The target is the cell envelope integrity TolA C-terminal domain-containing protein from Klebsiella.

Target sequence: PLLPKPQMQMFEPEAYAGKMCTVRISIQRDGTLNSAIAEGGDPKLCKAAISAVTHAKIPPAPDENTWQIFKNAPLDFRP

Starting antibody Fv, with heavy (H:) and light (L:) chains each numbered sequentially: VH: QVQLKQSDAELVKPGASVKISCKASGYEFDLYALHWVKQKPEQGLDWIGYIALDNNLIKYNEKFKDKVTLTADKSSSTASMHLNSLTSEDSAVYFCKRPGPREDYWGQGTTLTVSS VL: DILMTQSHKFMSTSVGDRVSITCKASQDIFKRLAWYQQKPGRSPKVLIYSATNRATGVPDRFTGSGSGTDFTLTISNVQSEDLTDYFCQQYLSEPLTFGVGTKLELK

Co-folded model of the target and the binder:
Amino acid sequence: PLLPKPQMQMFEPEAYAGKMCTVRISIQRDGTLNSAIAEGGDPKLCKAAISAVTHAKIPPAPDENTWQIFKNAPLDFRP
Amino acid sequence: QVQLKQSDAELVKPGASVKISCKASGYEFDLYALHWVKQKPEQGLDWIGYIALDNNLIKYNEKFKDKVTLTADKSSSTASMHLNSLTSEDSAVYFCKRPGPREDYWGQGTTLTVSS
Amino acid sequence: DILMTQSHKFMSTSVGDRVSITCKASQDIFKRLAWYQQKPGRSPKVLIYSATNRATGVPDRFTGSGSGTDFTLTISNVQSEDLTDYFCQQYLSEPLTFGVGTKLELK
Repeated sequence: PLLPKPQMQMFEPEAYAGKMCTVRISIQRDGTLNSAIAEGGDPKLCKAAISAVTHAKIPPAPDENTWQIFKNAPLDFRP
Repeated sequence: QVQLKQSDAELVKPGASVKISCKASGYEFDLYALHWVKQKPEQGLDWIGYIALDNNLIKYNEKFKDKVTLTADKSSSTASMHLNSLTSEDSAVYFCKRPGPREDYWGQGTTLTVSS
Repeated sequence: DILMTQSHKFMSTSVGDRVSITCKASQDIFKRLAWYQQKPGRSPKVLIYSATNRATGVPDRFTGSGSGTDFTLTISNVQSEDLTDYFCQQYLSEPLTFGVGTKLELK
């Protein structure tokens, strides 16, 4: 399905091999980002991950149930 | 090395208020969310909420919204949890924590005993 | 709120055995599941994140499995230091919620 994914599939920066960051995002139904908060990981990767999410175009959720599940969700960034 | 050092155990009377502190060291304090967790014997763990200074964001579990106020001070790298109108149901060990994917960091816990 | 159910509060085992501790979420949590170990008087320690990944320094006798709503922590070759408390926690959505725990005891 065309659902928003809570995983870090769209971010694999090779400069951070072996490192991880978890960023919790909050989004609106239309994909507008409300916030992106580091919940742990490498500080440089976390700053890069927050920047990447802030500039990303997040698609609208395909339905209400999907949005309710993922409107506040953790994303794992793992190069 | 990441450390979270919490304030000492408290013994307080019902109706009072208390402040539990958590001093962070060894990491960039305002970059990450800092969470608080309550643990009662035999009742497990309850997530209280978090504070994220970089975003000026504080989130509460609805269950604790009227009981708890979270604050933090960047200059001292110290987060604090204020509990009001204490009852025996507030007796518990309280932890601050910084979650992570591969390892998280917990304070040592602060035991709060509310006794008449 | 997502309810995390650990159906057994206590489990008995012997050193050298294999034991499985279960955790059920009230809805799909998309493998946003952590397992914690807690020794008496100590802070919890993460063993497993993302349902299946061992945290830093965790021995390989600890294995996480499951997806959707049903999750299992398996301890193979149980050691005496493993006879303690285990909690699951979902971190998909707020409020973050924990199972009530399973105490692993010597048989």

All structures and binding effects here come from computation, and none has been measured.

## Variant 1: L:Tyr91

With serine in place of L:Tyr91, in CDR-L3, the variant outperforms the starting design in silico. Tyrosine rests against target Pro74 and hydrogen-bonds through its backbone to target Arg24. Serine keeps only the hydrogen bond. Nearby, L:Arg32 gains a salt bridge with target Asp76, while L:Phe30 loses touch with target Phe70. Removing the ring may give L:Arg32 room to reach its partner. This variant becomes the incumbent, the best design so far.

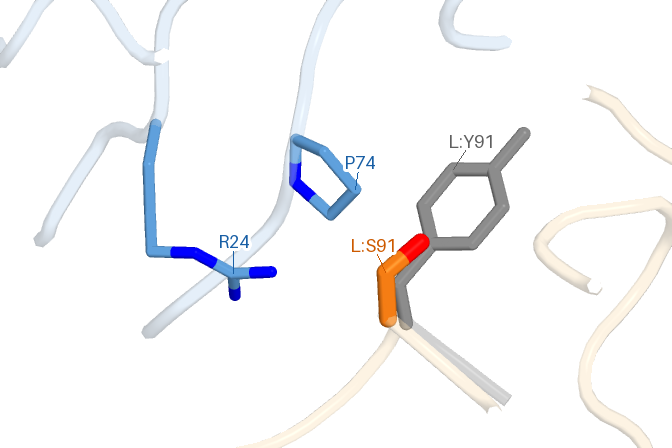
Serine in place of L:Tyr91 near target Arg24 and Pro74, with the old side chain gray, the new one orange and target residues blue. Throughout, dashed lines are the polar contacts of just the one model drawn; a bond that most other predictions lack is treated as absent in the text.

## Variant 2: H:Ala33

Proline in place of H:Ala33, in CDR-H1, gives weaker predicted binding than the incumbent. Alanine forms a backbone-to-backbone hydrogen bond with Ala38, on a target strand. Proline, which has no amide hydrogen to donate, loses this bond and leans on target Ile37 instead. The nonpolar contact appears to be poor compensation, so alanine stays.

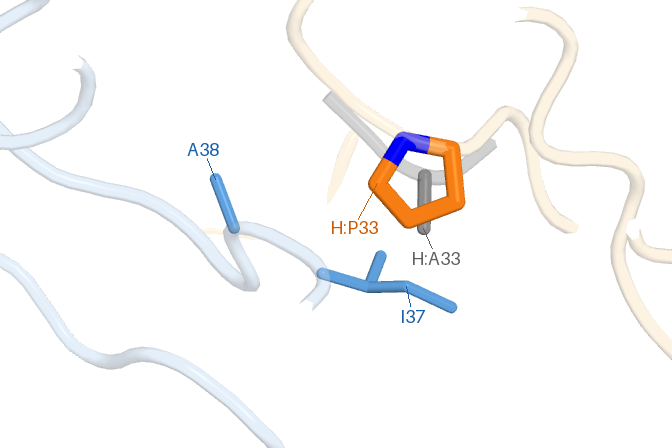
Proline in place of H:Ala33, beside target Ile37 and Ala38.

## Variant 3: L:Ser91

Putting phenylalanine in place of L:Ser91 makes predicted binding far weaker. Serine's backbone bonds to target Arg24, but with phenylalanine the complex cannot be modelled reliably. Crowding is plausible, yet the equally bulky tyrosine sits here in the starting design, so size alone cannot explain the severity. Serine is retained.

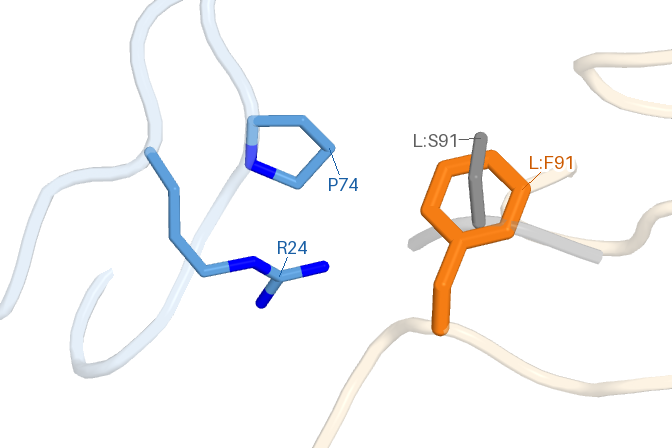
Phenylalanine in place of L:Ser91, with target Arg24 and Pro74.

## Variant 4: L:Ser91

Glycine in place of L:Ser91 performs about as well as the incumbent in silico. The backbone hydrogen bond to target Arg24 survives without any side chain. This suggests that serine's advantage over tyrosine lies in its smallness, with little owed to its hydroxyl. The incumbent keeps serine.

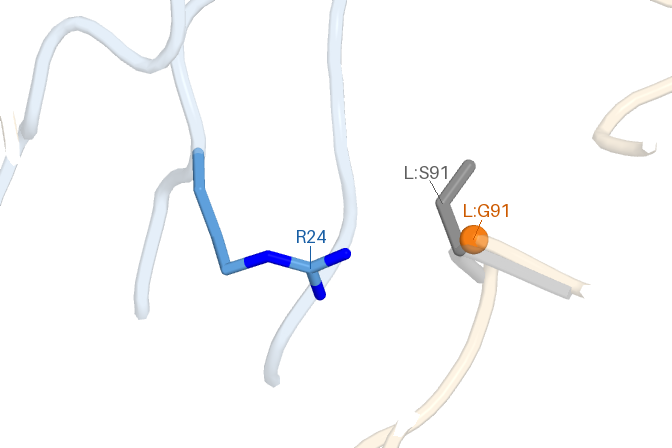
Glycine in place of L:Ser91, next to target Arg24.

## Variant 5: L:Glu94

With histidine in place of L:Glu94, in CDR-L3, the variant is expected to be a far weaker binder. Glutamate only grazes target Arg24 and Asn72, yet its replacement leaves the binding arrangement uncertain. Such light contacts do not explain the drop, although a negative charge near Arg24 may help. Glutamate remains.

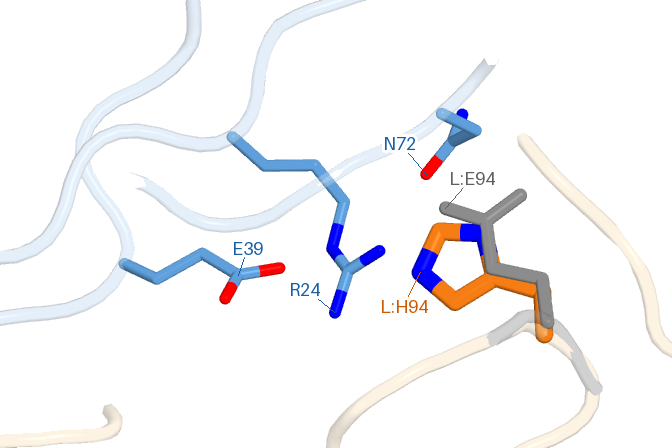
Histidine in place of L:Glu94, near target Arg24, Glu39 and Asn72.

## Variant 6: H:Gly100

Arginine in place of H:Gly100, in CDR-H3, underperforms the incumbent in silico by a wide margin. Glycine brushes target Glu39 and Gly40, and no dependable placement emerges for the arginine variant. Although arginine could in principle pair with Glu39, the loop may lie too close to admit it, or may need backbone angles that favor glycine. The substitution is dropped.

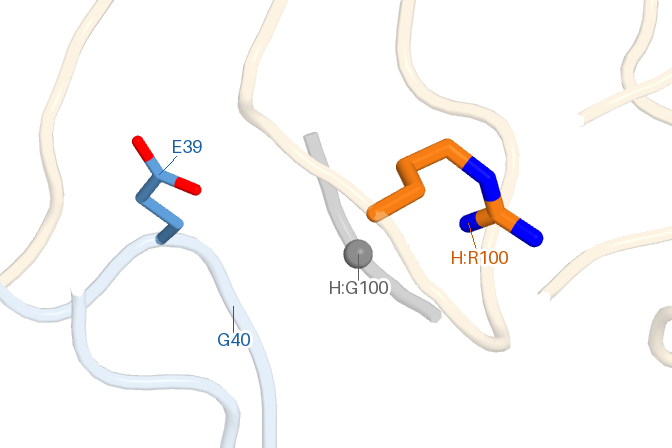
Arginine in place of H:Gly100, laid onto the incumbent's pose beside target Glu39 and Gly40.

## Variant 7: L:Leu92

Phenylalanine in place of L:Leu92, in CDR-L3, is expected to make a stronger binder. In the incumbent, leucine offers only a backbone hydrogen bond to target Arg24. Phenylalanine preserves it and adds contact with target Ile69, Phe70 and Pro74, while L:Phe30 regains Phe70. The two binder rings probably cover this hydrophobic patch together, shielding it from water. This is the new incumbent, carrying L:Ser91 and L:Phe92.

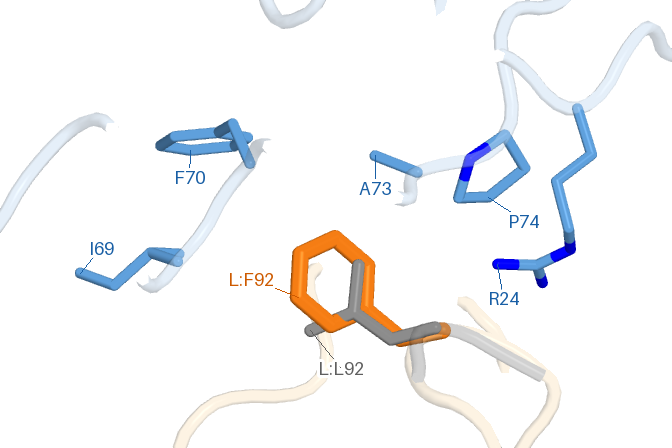
Phenylalanine in place of L:Leu92, among target Arg24, Ile69, Phe70, Ala73 and Pro74.

## Variant 8: H:Tyr32

Predicted binding is far weaker with arginine in place of H:Tyr32, in CDR-H1. Tyrosine lies across target Ala38, Gly40 and Gly41 and hydrogen-bonds to the backbone of Gly41. With arginine, the model finds no trustworthy arrangement. Glycines leave the target's backbone exposed, a surface that likely suits a flat ring better than a flexible, charged chain. Tyrosine stays.

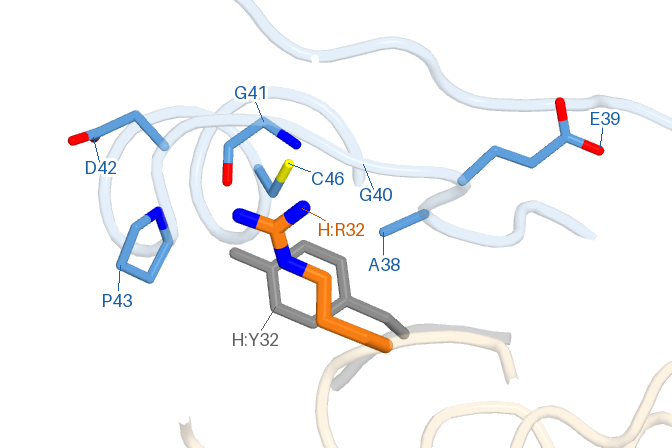
Arginine in place of H:Tyr32, laid onto the incumbent's pose along target Ala38 through Pro43.

## Variant 9: L:Phe92

With isoleucine in place of L:Phe92, the variant underperforms in silico. Isoleucine gives up the ring's hold on target Ile69 and Phe70, loses the backbone bond to Arg24, and only skims Arg24, Asn72, Ala73 and Pro74. The incumbent's salt bridge from L:Glu94 to target Arg24 also disappears, though L:Glu94 gains contact with target Asn72, and H:Arg102 with target Met20. Since leucine also trails phenylalanine, the position seems to reward an aromatic ring's reach beyond simple hydrophobicity. Phenylalanine is kept.

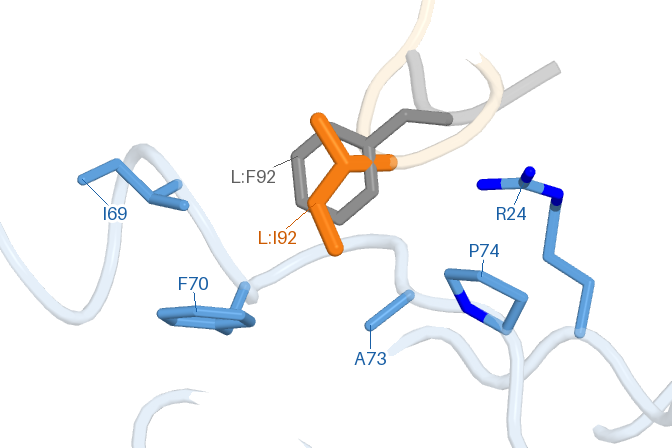
Isoleucine in place of L:Phe92, with target Arg24, Ile69, Phe70, Ala73 and Pro74.

## Variant 10: L:Phe30

Serine in place of L:Phe30, in CDR-L1, yields what is expected to be a much weaker binder. Phenylalanine nestles against target Ile69 and Phe70, whereas serine makes no lasting contact. The losses spread: L:Phe92 leaves target Phe70 and Pro74, and L:Glu94 loses its salt bridge with target Arg24. L:Phe30 thus appears to steady its neighbors as well as cover the patch, and it is retained.

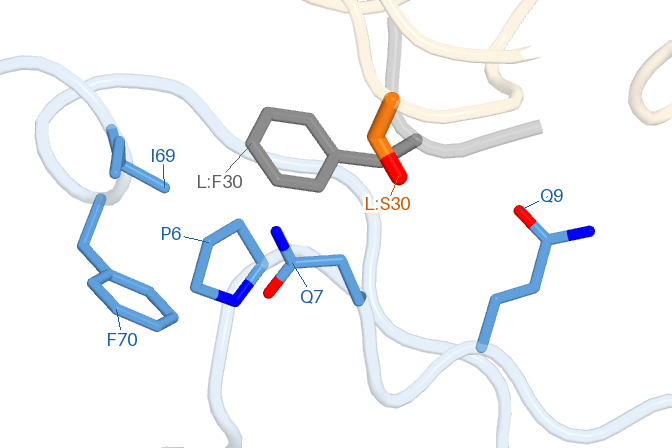
Serine in place of L:Phe30, near target Ile69 and Phe70, with Pro6, Gln7 and Gln9 also drawn.

## Variant 11: H:Leu31

Isoleucine in place of H:Leu31, in CDR-H1, weakens predicted binding. Both isomers touch Pro43 and Lys47 on a target helix, but the variant loses the hydrogen bond from H:Asn55 to the backbone of target Ala36. Branching closer to the backbone may shift how the heavy chain sits, though the local contacts show no difference. Leucine stays.

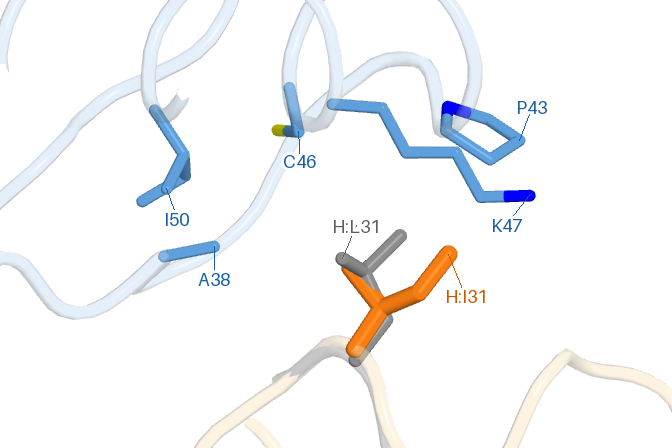
Isoleucine in place of H:Leu31, facing target Ala38, Pro43, Cys46, Lys47 and Ile50.

## Variant 12: H:Tyr32

With lysine in place of H:Tyr32, the variant heavily underperforms in silico. Tyrosine's fit over target Ala38, Gly40 and Gly41, with its hydrogen bond to Gly41, gives way to a complex that cannot be placed with confidence. Lysine echoes arginine, supporting the inference that a long cation cannot stand in for this ring. The incumbent is unchanged.

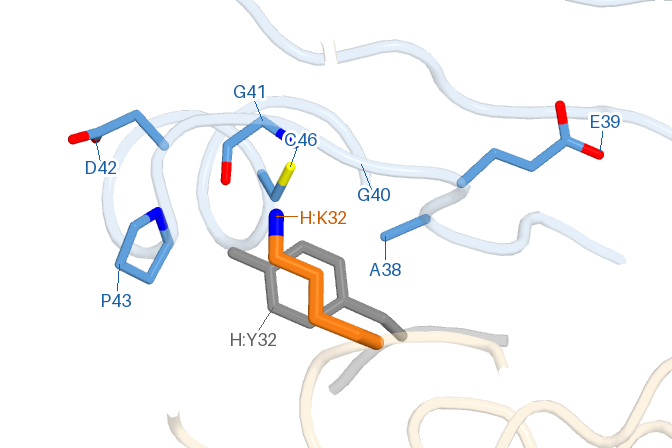
Lysine in place of H:Tyr32, laid onto the incumbent's pose along target Ala38 through Pro43.

## Variant 13: L:Arg32

Tryptophan in place of L:Arg32, in CDR-L1, is expected to give a weaker binder. Arginine touches target Pro74, hydrogen-bonds to its backbone and forms a salt bridge with Asp76. Tryptophan spreads over target Thr22, Pro74, Leu75 and Asp76 but makes neither polar interaction. L:Lys31 takes over the salt bridge, while L:Phe30 loses target Ile69. Broader contact apparently does not repay these losses, so arginine remains.

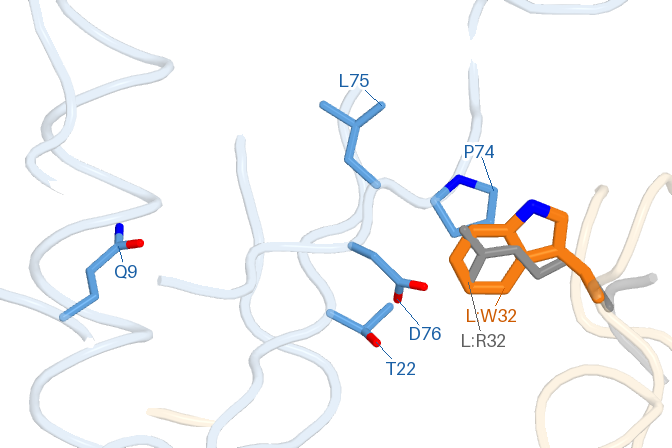
Tryptophan in place of L:Arg32, beside target Thr22, Pro74, Leu75 and Asp76.

## Variant 14: H:Lys59, L:Arg32 and L:Glu94

This variant combines serine in place of H:Lys59, histidine in place of L:Arg32 and tyrosine in place of L:Glu94, and its predicted binding is far weaker. In CDR-H2, serine loses lysine's faint contact with target Asn72. Histidine still touches target Pro74 but lacks arginine's hydrogen bond and salt bridge. Tyrosine trades glutamate's salt bridge with target Arg24 for hydrogen bonds to Arg24 and Glu39, and removes a negative charge close to Glu39.

Elsewhere, H:Ala52 and H:Leu57 lose target Ile37, and L:Phe30 loses target Ile69. Losing both salt bridges is a plausible cause, but no single substitution can be blamed. None is carried forward.

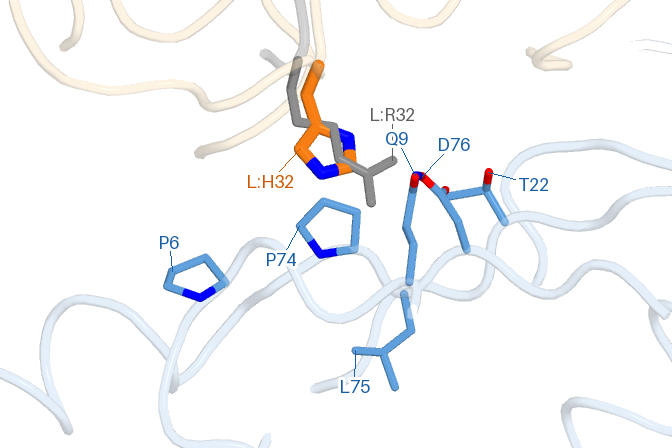
Histidine in place of L:Arg32, near target Thr22, Pro74, Leu75 and Asp76.

## Variant 15: H:Glu28, H:Asn55 and L:Pro95

With aspartate in place of H:Glu28, glutamine in place of H:Asn55 and arginine in place of L:Pro95, the variant outperforms the incumbent in silico. Aspartate, in CDR-H1, maintains the salt bridge with target Lys47. The longer glutamine, in CDR-H2, keeps asparagine's contact with target Ile37 and hydrogen bond to the Ala36 backbone, and now also rests against Ala36. Neither proline nor arginine at L:95, in CDR-L3, steadily contacts the target.

H:Leu31 also reaches target Ala38, and H:Gly100 gains a backbone-to-backbone hydrogen bond with target Glu39. L:Glu94 exchanges its salt bridge with target Arg24 for a hydrogen bond to Asn72. A closer fit along the strand may explain the gain, but this comparison cannot apportion credit. All three substitutions enter the new incumbent.

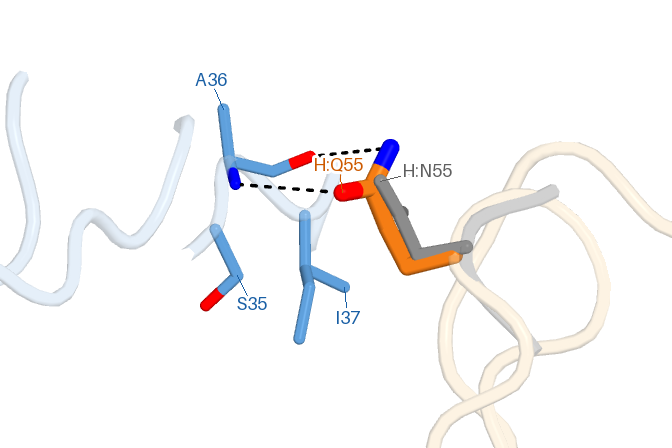
Glutamine in place of H:Asn55, alongside target Ser35, Ala36 and Ile37.

## Variant 16: H:Leu31

Predicted binding is weaker with tryptophan in place of H:Leu31. Leucine fits among target Ala38, Pro43 and Lys47. Tryptophan keeps Lys47 and reaches Ile50 but abandons the other two, while H:Pro101 picks up target Thr22. Together with the isoleucine result, this suggests that leucine's particular shape suits the space between strand and helix. Leucine is kept.

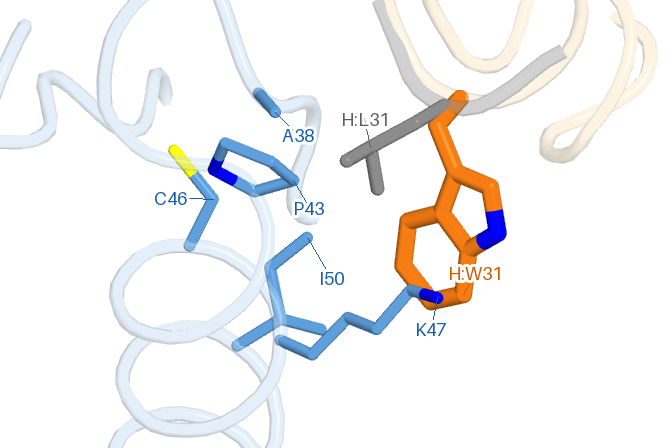
Tryptophan in place of H:Leu31, facing target Ala38, Pro43, Cys46, Lys47 and Ile50.

## Variant 17: H:Asp28

Glutamate in place of H:Asp28 leaves predicted binding about the same. Either acid forms the salt bridge with target Lys47, so length seems to matter little. This reversal also suggests that the gain in variant 15 comes from H:Gln55, L:Arg95 or both. The incumbent keeps aspartate.

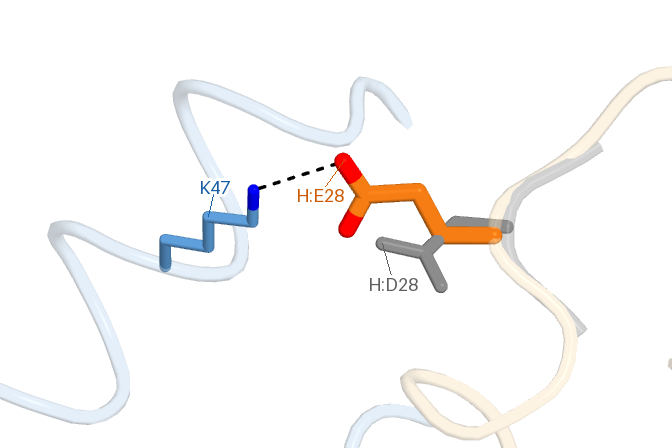
Glutamate in place of H:Asp28, beside target Lys47.

## What the predictions favor

The best design overall is variant 15, which carries H:Asp28, H:Gln55, L:Ser91, L:Phe92 and L:Arg95. Its interface is modelled with confidence, and it is expected to be a far stronger binder than the starting design.

Final sequence: VH: QVQLKQSDAELVKPGASVKISCKASGYDFDLYALHWVKQKPEQGLDWIGYIALDQNLIKYNEKFKDKVTLTADKSSSTASMHLNSLTSEDSAVYFCKRPGPREDYWGQGTTLTVSS VL: DILMTQSHKFMSTSVGDRVSITCKASQDIFKRLAWYQQKPGRSPKVLIYSATNRATGVPDRFTGSGSGTDFTLTISNVQSEDLTDYFCQQSFSERLTFGVGTKLELK

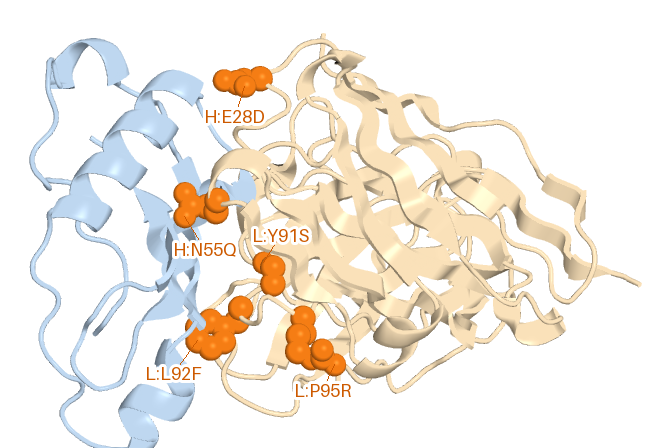
The whole final complex, with the target pale blue, the binder pale orange and side chains that differ from the start as orange spheres.

On the heavy chain, the predictions favor a close fit along target Ala36 through Gly41. H:Ala33 and H:Gly100 supply backbone hydrogen bonds, H:Tyr32 covers the glycines, and H:Gln55 bonds to Ala36. H:Tyr50, H:Ala52 and H:Leu57 surround target Ile37, while H:Pro99 and H:Pro101 lie along Glu39 through Gly41, though these five positions are untested. Beside the target helix, leucine is preferred at H:31, and either acid at H:28 pairs with Lys47.

On the light chain, they favor aromatic rings at L:30 and L:92 over target Ile69 and Phe70, arginine at L:32 for Pro74 and Asp76, and a small residue at L:91. The backbones of L:91 and L:92 hold target Arg24, and glutamate is the best residue tried at L:94, near Arg24 and Asn72.

The predictions argue against proline at H:33, long cations at H:32 or H:100, isoleucine or tryptophan at H:31, and rings at L:91. They also disfavor removing either light-chain phenylalanine ring, or trading the polar bonds of L:Arg32 for more surface contact.